An isoleucine sits at the end of a helix on acylphosphatase from Dothideomycetes, just before the chain turns through a short loop and enters a strand. A 66-residue minibinder lays its two helices around this residue, reaching back along the target's helix and onward to the loop and strand. Every structure and outcome here is computed, and none has been measured.

Target sequence: MSKRISFKVEGVVQGVNFRSWTEQKANGLNVTGWVKNAADGTVVGEAQGDQSALEKFVQHLNIGPQPAKVKKVDQKDIDTKDGESSFGQG

Starting binder: RKKRKFKMPFANLGGSGDAIYSAMQNELWEIMDEIENEEDEDLDELEALFNEYFSYFQEFKKYLFQ

This is the structural model for those sequences.
């Protein structure tokens, strides 16, 4: 059963290749969705996949790539989306 | 021995919070790399180690970013 979340990543998270890194991690976990930089300096997006895959995905967001300093990650459960087969930026 | 025990993070480094953050971040990714490249039966122990260290990392952030 697929589950979908929205997420917001706070910290020093823009300008550090966070979006490309997130896409790589999502692909490795078979998570679909999207990620983008928000105007308030956060990174936001949506992710869909198995519950265990999403838990690992959120753990990855909380760690971030080497240049990032992740203060916190907020998430909310949202309705699933049909026909999504990839994770993209933007 | 191949297995890793949980160690206290680098609290005794005496460095900046950013240096401690980076060291803990690196350790978490090293454990994850071992999990992804694990070829033997110790995967459950590696995952338990990761989850314990991750929990400590999240607590550290609360003090760092208050």
């Amino acid at each position: 059963m697929s589950k979908r979340i929205s997420f917001k990543v706070e910290g020093v998270v823009q300008g550090v290749n966070f979006r490309s890194w997130t896409e790589q991690k999502a692909n490795g976990l078979n998570v679909t969705g999207w990620v983008k930089n928000a105007a308030d300096g956060t990174v936001v997006g949506e992710a869909q996949g198995d519950q265990s895959a999403l838990e690992k995905f959120v753990q990855h967001l909380n760690i971030g790539p080497q240049p990032a300093k992740v203060k916190k990650v907020d998430q909310k459960d949202i309705d699933t989306k049909d026909g999504e087969s990839s994770f993209g930026q933007g | 021995r191949k297995k890793r025990k949980f160690k206290m993070p680098f609290a005794n480094l005496g460095g900046s919070g950013d240096a401690i953050y980076s060291a803990m971040q690196n350790e978490l990714w090293e454990i994850m790399d071992e999990i992804e490249n694990e070829e033997d039966e110790d995967l459950d122990e590696l995952e338990a180690l990761f989850n314990e260290y991750f929990s400590y990392f999240q607590e550290f952030k609360k003090y760092l970013f208050q």

Each trial makes replacements in the baseline, meaning the best design so far. Target residues are always marked as such, and all others belong to the binder.

## Trial 1: Gln25Leu and Phe65Glu

Gln25, on the binder's first helix, hydrogen bonds to the backbone of target Ile63, Gly64, Pro65 and Ala68. Phe65, on the second, rests against target Lys69, Val70 and Lys71. The Gln25Leu and Phe65Glu form is predicted to perform worse than the baseline.

Leu25 touches target Ile63, but its side chain cannot hydrogen bond, and Glu65 only grazes target Lys71. Either loss could explain the decline.

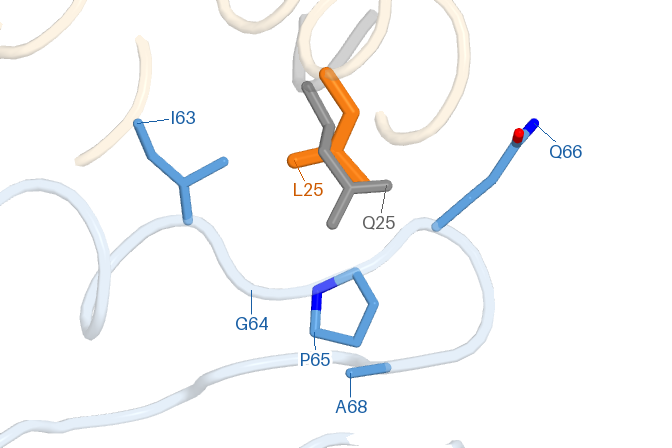
Gln25Leu, with the old side chain gray, the new one orange, and target Ile63, Gly64, Pro65, Gln66 and Ala68 blue. In every panel, a dashed line is a polar contact in that particular model; the description keeps to bonds found in a majority of the models.

## Trial 2: Phe50Leu and Phe54Leu

Both phenylalanines sit on the second helix and touch target Ile63, with Phe54 also meeting target Gln59 and Asn62. If tested, Phe50Leu with Phe54Leu is expected to come out far behind the baseline.

The variant cannot be placed reliably on the target, so its contacts are unknown. Shrinking both rings may remove too much hydrophobic surface.

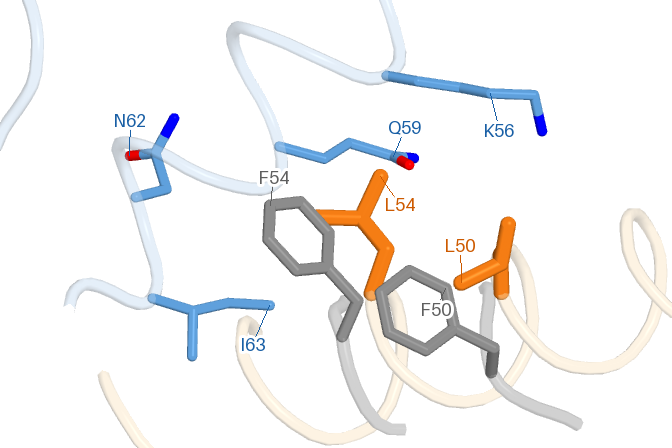
Phe50Leu and Phe54Leu overlaid on the baseline's pose, near target Lys56, Gln59, Asn62 and Ile63.

## Trial 3: Phe50Tyr and Phe57Gly

Phe57, further along the second helix, joins Phe50 against target Ile63. Modeling suggests that with Phe50Tyr and Phe57Gly the binder loses affinity.

Tyr50 keeps its contact and adds a hydrogen bond to target His60, but Gly57 has no lasting contact and Trp29 loses much of its packing. Glycine probably leaves a gap and may loosen the helix.

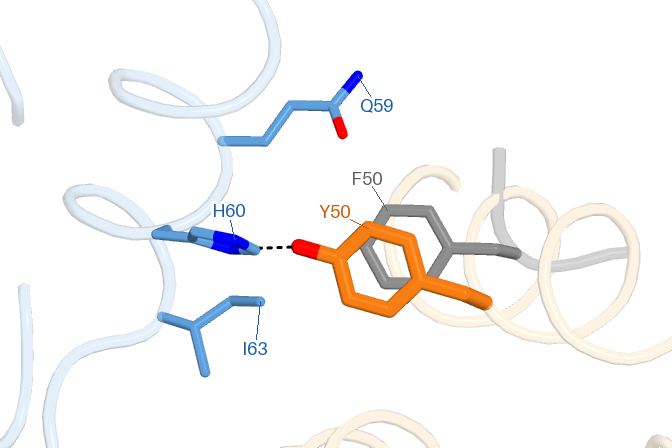
Phe50Tyr beside target Gln59, His60 and Ile63.

## Trial 4: Gln25Leu and Gln58Asn

Gln25 bonds to the target loop's backbone, while Gln58, on the second helix, lies against target Asn62 and hydrogen bonds to it. With Gln25Leu and Gln58Asn, predicted performance is worse than the baseline's.

Leu25 meets target Ile63 and Gln66 without the backbone bonds. Asn58, one carbon shorter than glutamine, scarcely reaches target Asn62. Both positions give up polar contacts, which likely accounts for the result.

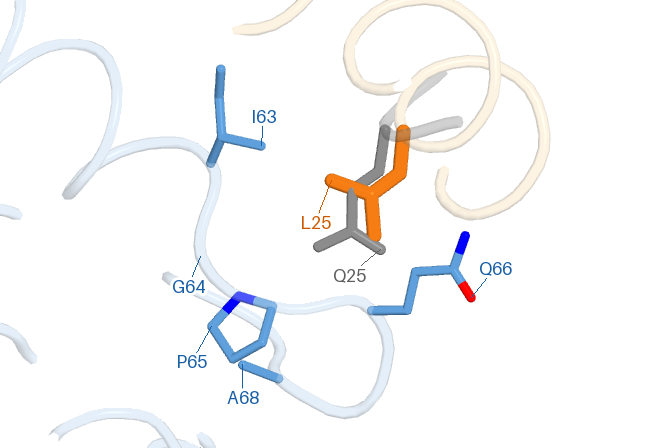
Gln25Leu among target Ile63, Gly64, Pro65, Gln66 and Ala68.

## Trial 5: Asn51Asp and Phe54Val

Asn51 hydrogen bonds to target Gln59, and Phe54, a helical turn away, covers target Gln59, Asn62 and Ile63. Asn51Asp with Phe54Val is expected to finish behind the baseline.

Asp51 preserves the hydrogen bond, whereas Val54 only brushes target Ile63. The missing ring is the likelier cause, though the added charge may also matter.

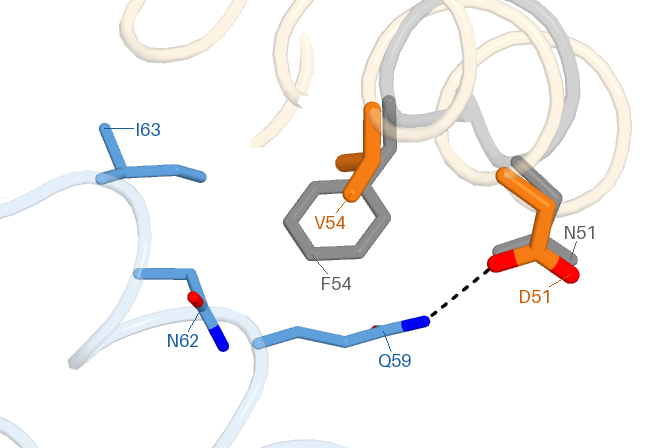
Phe54Val and Asn51Asp facing target Gln59, Asn62 and Ile63.

## Trial 6: Phe54Leu and Phe65Asp

Phe54 lies on the end of the target's helix and Phe65 on its strand. After Phe54Leu and Phe65Asp, the binder's modeled affinity falls.

Leu54 retains only target Gln59, and Asn51 loses its bond to that residue. Asp65 forms a salt bridge with target Lys71, which apparently cannot repay the packing lost with the rings.

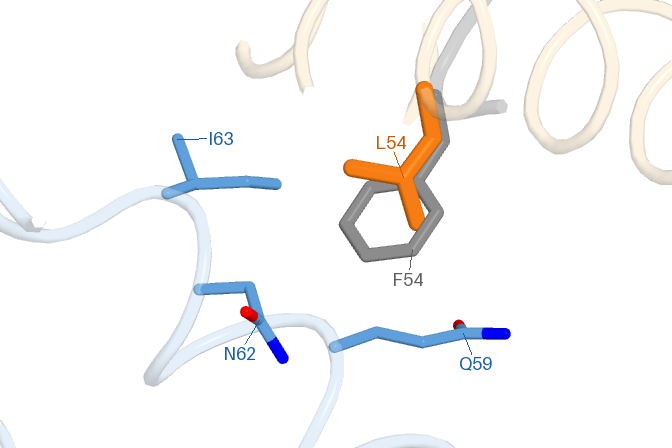
Phe54Leu next to target Gln59, Asn62 and Ile63.

## Trial 7: Leu28Ile and Phe65Ala

Leu28 reaches target Ile63 from the first helix, and Phe65 spans target Lys69 to Lys71. The Leu28Ile and Phe65Ala form is predicted to do worse than the baseline.

Ile28 still meets target Ile63, but Ala65 has no stable hold on the strand. That points toward position 65, although isoleucine also suits a helix less well than leucine.

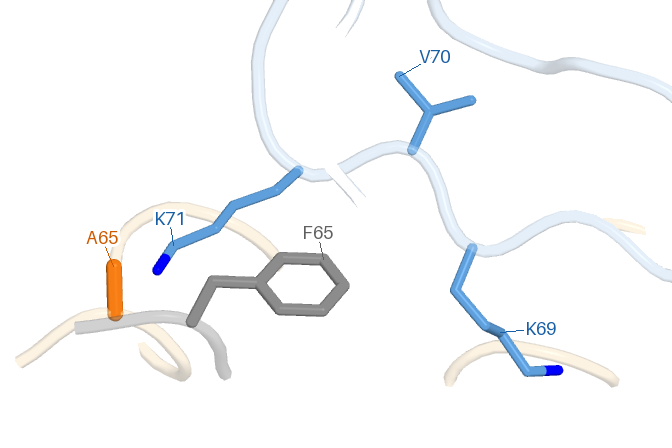
Phe65Ala opposite target Lys69, Val70 and Lys71.

## Trial 8: Phe54Tyr and Gln58Met

Phe54 covers target Gln59, Asn62 and Ile63, and Gln58 hydrogen bonds to target Asn62. In a test, Phe54Tyr with Gln58Met is expected to come out level with the baseline, which stays in place.

Tyr54 keeps the ring's contacts and bonds to target Asn62, while Met58 still lies against that residue. The new hydrogen bond may offset the one lost at position 58.

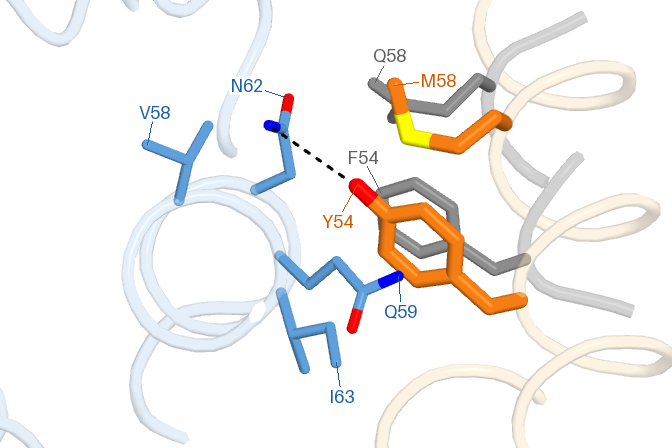
Phe54Tyr and Gln58Met with target Val58, Gln59, Asn62 and Ile63.

## Trial 9: Tyr21Asp and Trp29Tyr

On the first helix, Tyr21 leans on target Lys69 and bonds to the backbone of target Val70. Trp29 touches target Trp21, Lys25, His60 and Ile63 and bonds to the backbone of target Gly64. Modeling suggests that Tyr21Asp and Trp29Tyr cost the binder affinity.

Asp21 trades its predecessor's contacts for a salt bridge with target Lys69. Tyr29 keeps the backbone bond but loses target Lys25 and His60. Either change could be responsible.

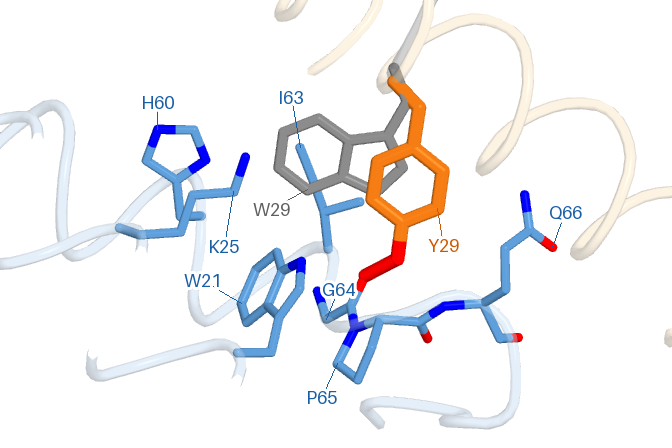
Trp29Tyr amid target Trp21, Lys25, His60 and Ile63 through Gln66.

## Trial 10: Phe54Val and Gln58Asn

Phe54 and Gln58 both touch target Asn62, and the ring extends to target Gln59 and Ile63. The Phe54Val and Gln58Asn form performs worse than the baseline in the prediction.

Val54 merely skims target Ile63, as Asn58 does target Asn62. Both side chains seem too short to span the gap between the helices.

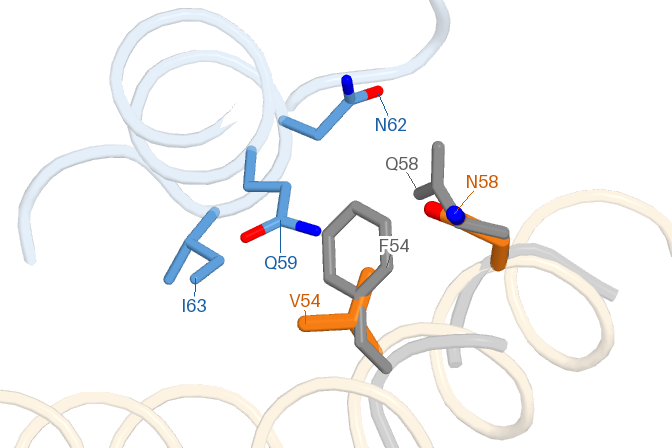
Phe54Val and Gln58Asn across from target Gln59, Asn62 and Ile63.

## Trial 11: Lys2Arg and Trp29His

Lys2, in a loop, has no lasting target contact. Trp29 spreads over target Trp21, Lys25, His60 and Ile63 and bonds to target Gly64. If tested, Lys2Arg with Trp29His is expected to come out ahead, and this becomes the new baseline.

His29 keeps the backbone bond, settles against target Pro65 and Gln66, and hydrogen bonds to the latter. Glu36 gains a salt bridge with target Lys25. Since Arg2 remains unengaged, the likely explanation is that a smaller, more polar ring suits the target's loop.

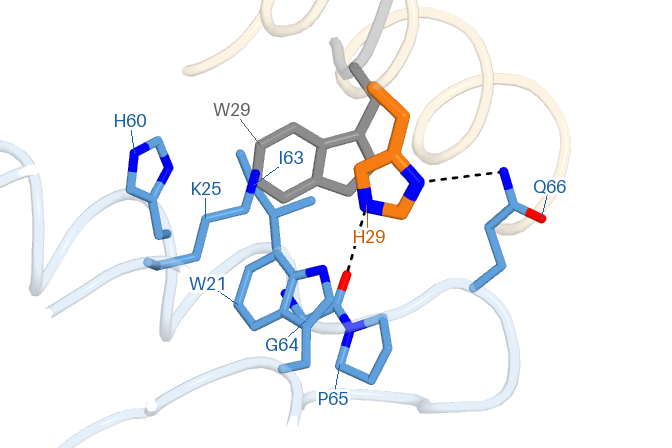
Trp29His amid target Trp21, Lys25, His60 and Ile63 through Gln66.

## Trial 12: Asn51Asp and Gln58Asn

Asn51 now only grazes target Gln59, while Gln58 still bonds to target Asn62. Modeling suggests a large loss of affinity upon Asn51Asp and Gln58Asn.

Asp51 makes no stable contact, and Asn58 hardly reaches target Asn62. His29 also loses target Gln66, and the Glu36 salt bridge disappears. A weaker hold by the second helix may disturb the first as well.

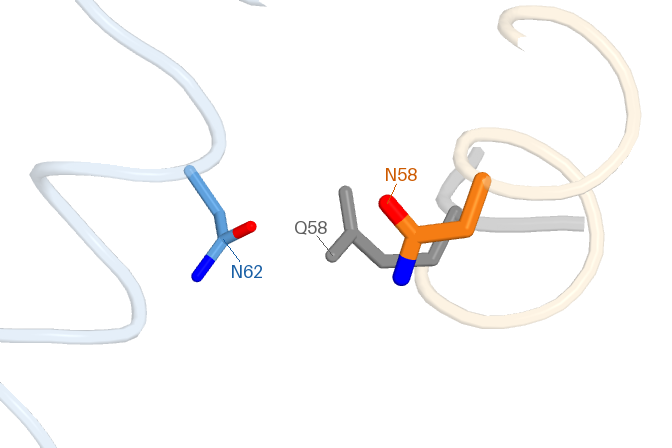
Gln58Asn beside target Asn62.

## Trial 13: Gly17Glu and Gln25Lys

Gly17, on the first helix, has no regular partner. Gln25 bonds to the backbone of target Ile63, Pro65 and Ala68. Gly17Glu with Gln25Lys is expected to trail the baseline.

Glu17 finds no partner either. Lys25 bonds to the backbone of target Gln66 and Ala68, and His29 loses its bond to target Gln66. An amide can both donate and accept hydrogen bonds, so it may fit this loop better than lysine's amine.

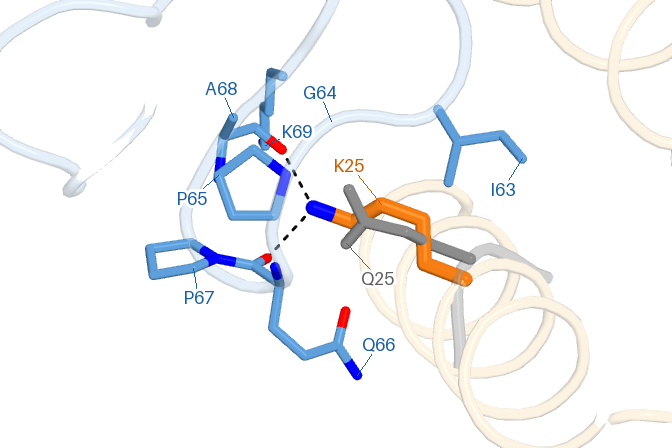
Gln25Lys along target Ile63 through Lys69.

## Trial 14: Met32Tyr and Phe50Val

Met32, on the first helix, touches target His60, and Phe50 meets target Gln59 and Ile63. Modeling suggests that with Met32Tyr and Phe50Val the binder gains affinity, so both replacements enter the baseline.

Tyr32 lies against target His60 and Ile63 and hydrogen bonds to target Gln59, while Val50 withdraws from the interface. His29 picks up target Ile63, and Asn51 regains its bond to target Gln59. The small valine may leave room for tyrosine to take over this patch.

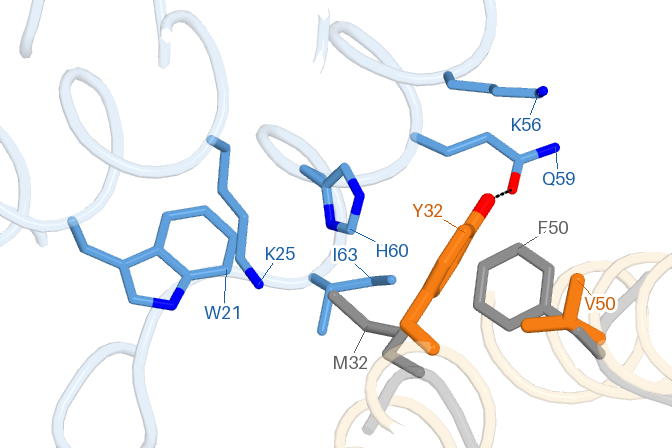
Met32Tyr and Phe50Val with target Trp21, Lys25, Lys56, Gln59, His60 and Ile63.

## Trial 15: Asn26Phe and Glu36Asp

On the first helix, Asn26 brushes target Gln66 and Glu36 pairs with target Lys25. The Asn26Phe and Glu36Asp form is predicted to perform on a par with the baseline, which is kept.

Phe26 stays marginal, Asp36 loses the salt bridge, and Gln25 gains a bond to target Gln66. Either the bridge contributes little or its loss is offset.

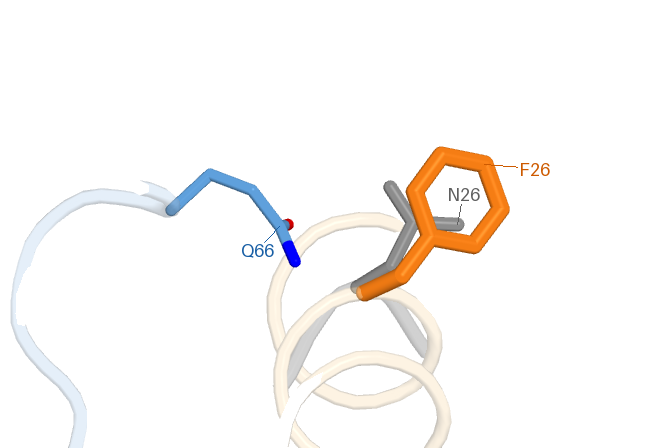
Asn26Phe near target Gln66.

## Trial 16: Tyr32Met and Phe54Val

Tyr32 and Phe54 both contact target Gln59 and Ile63, from different helices. Tyr32Met with Phe54Val is expected to land far behind the baseline.

Met32 touches target Lys56, Gln59 and His60 but makes no hydrogen bond. Val54 loses steady contact, and Phe57 slips off target Ile63. Stripping so much aromatic cover from that isoleucine plausibly explains the large drop.

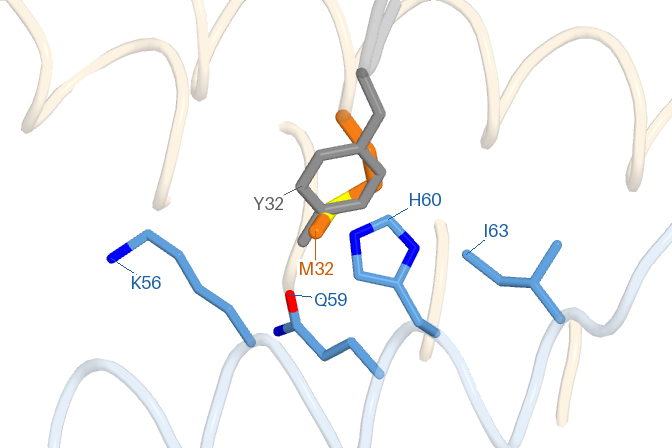
Tyr32Met beside target Lys56, Gln59, His60 and Ile63.

## Trial 17: Glu38Gly and Val50Phe

Neither Glu38, in the loop between the binder's helices, nor Val50 consistently touches the target. Upon Glu38Gly and Val50Phe, modeled affinity declines.

Phe50 returns to target Gln59 and Ile63, but the salt bridges from Glu36 to target Lys25 and from Glu47 to target Lys56 vanish. The ring may crowd Tyr32, or glycine may loosen the loop; the contacts do not settle which.

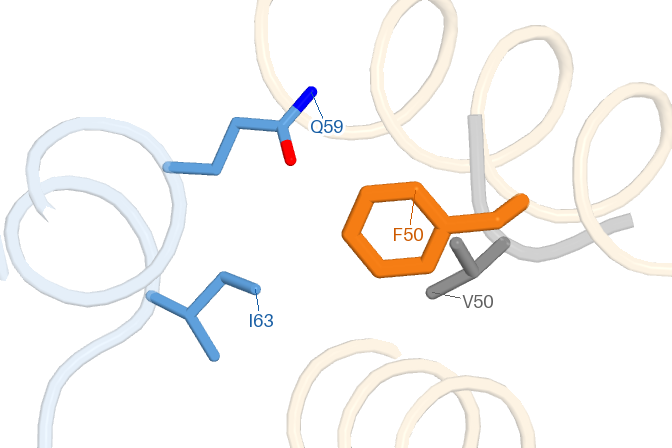
Val50Phe next to target Gln59 and Ile63.

## What this target wants

The best design comes from trial 14. It carries Lys2Arg, Trp29His, Met32Tyr and Phe50Val, and is predicted to perform far better than the starting binder, with a confidently modeled interface.

Final binder: RRKRKFKMPFANLGGSGDAIYSAMQNELHEIYDEIENEEDEDLDELEALVNEYFSYFQEFKKYLFQ

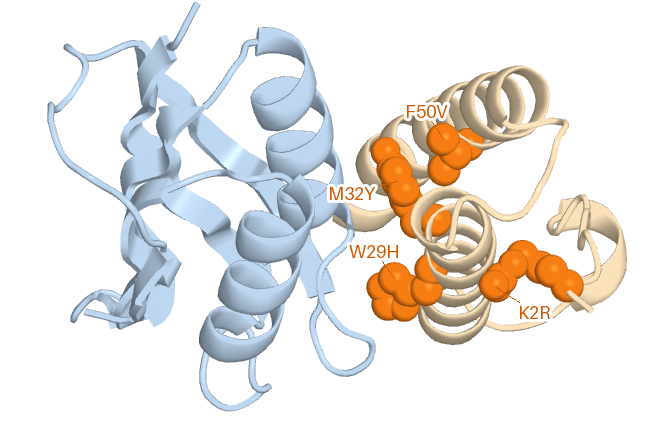
The final complex, with the target pale blue, the binder pale orange, and side chains that differ from the start as orange spheres.

The predictions favor a hydrophobic collar around target Ile63, built from Leu28, Tyr32, Phe54 and Phe57. Position 54 appears to need an aromatic ring: the tyrosine variant holds level, while every variant with leucine or valine there falls behind. With tyrosine at 32, position 50 can be small.

Around that collar, they favor polar side chains of suitable reach: Gln25 and His29 for the target loop's backbone, Gln58 for target Asn62, and Tyr32 and Asn51 for target Gln59. Along the target's strand, they favor the rings of Tyr21 and Phe65.

Because replacements come in pairs, each position's role remains an inference. Still, the predictions argue against leucine or lysine at 25, aspartate at 51, glycine at 57, asparagine at 58 and alanine at 65. They also discourage trading the rings at 21 and 65 for acidic side chains, even where a target lysine offers a salt bridge.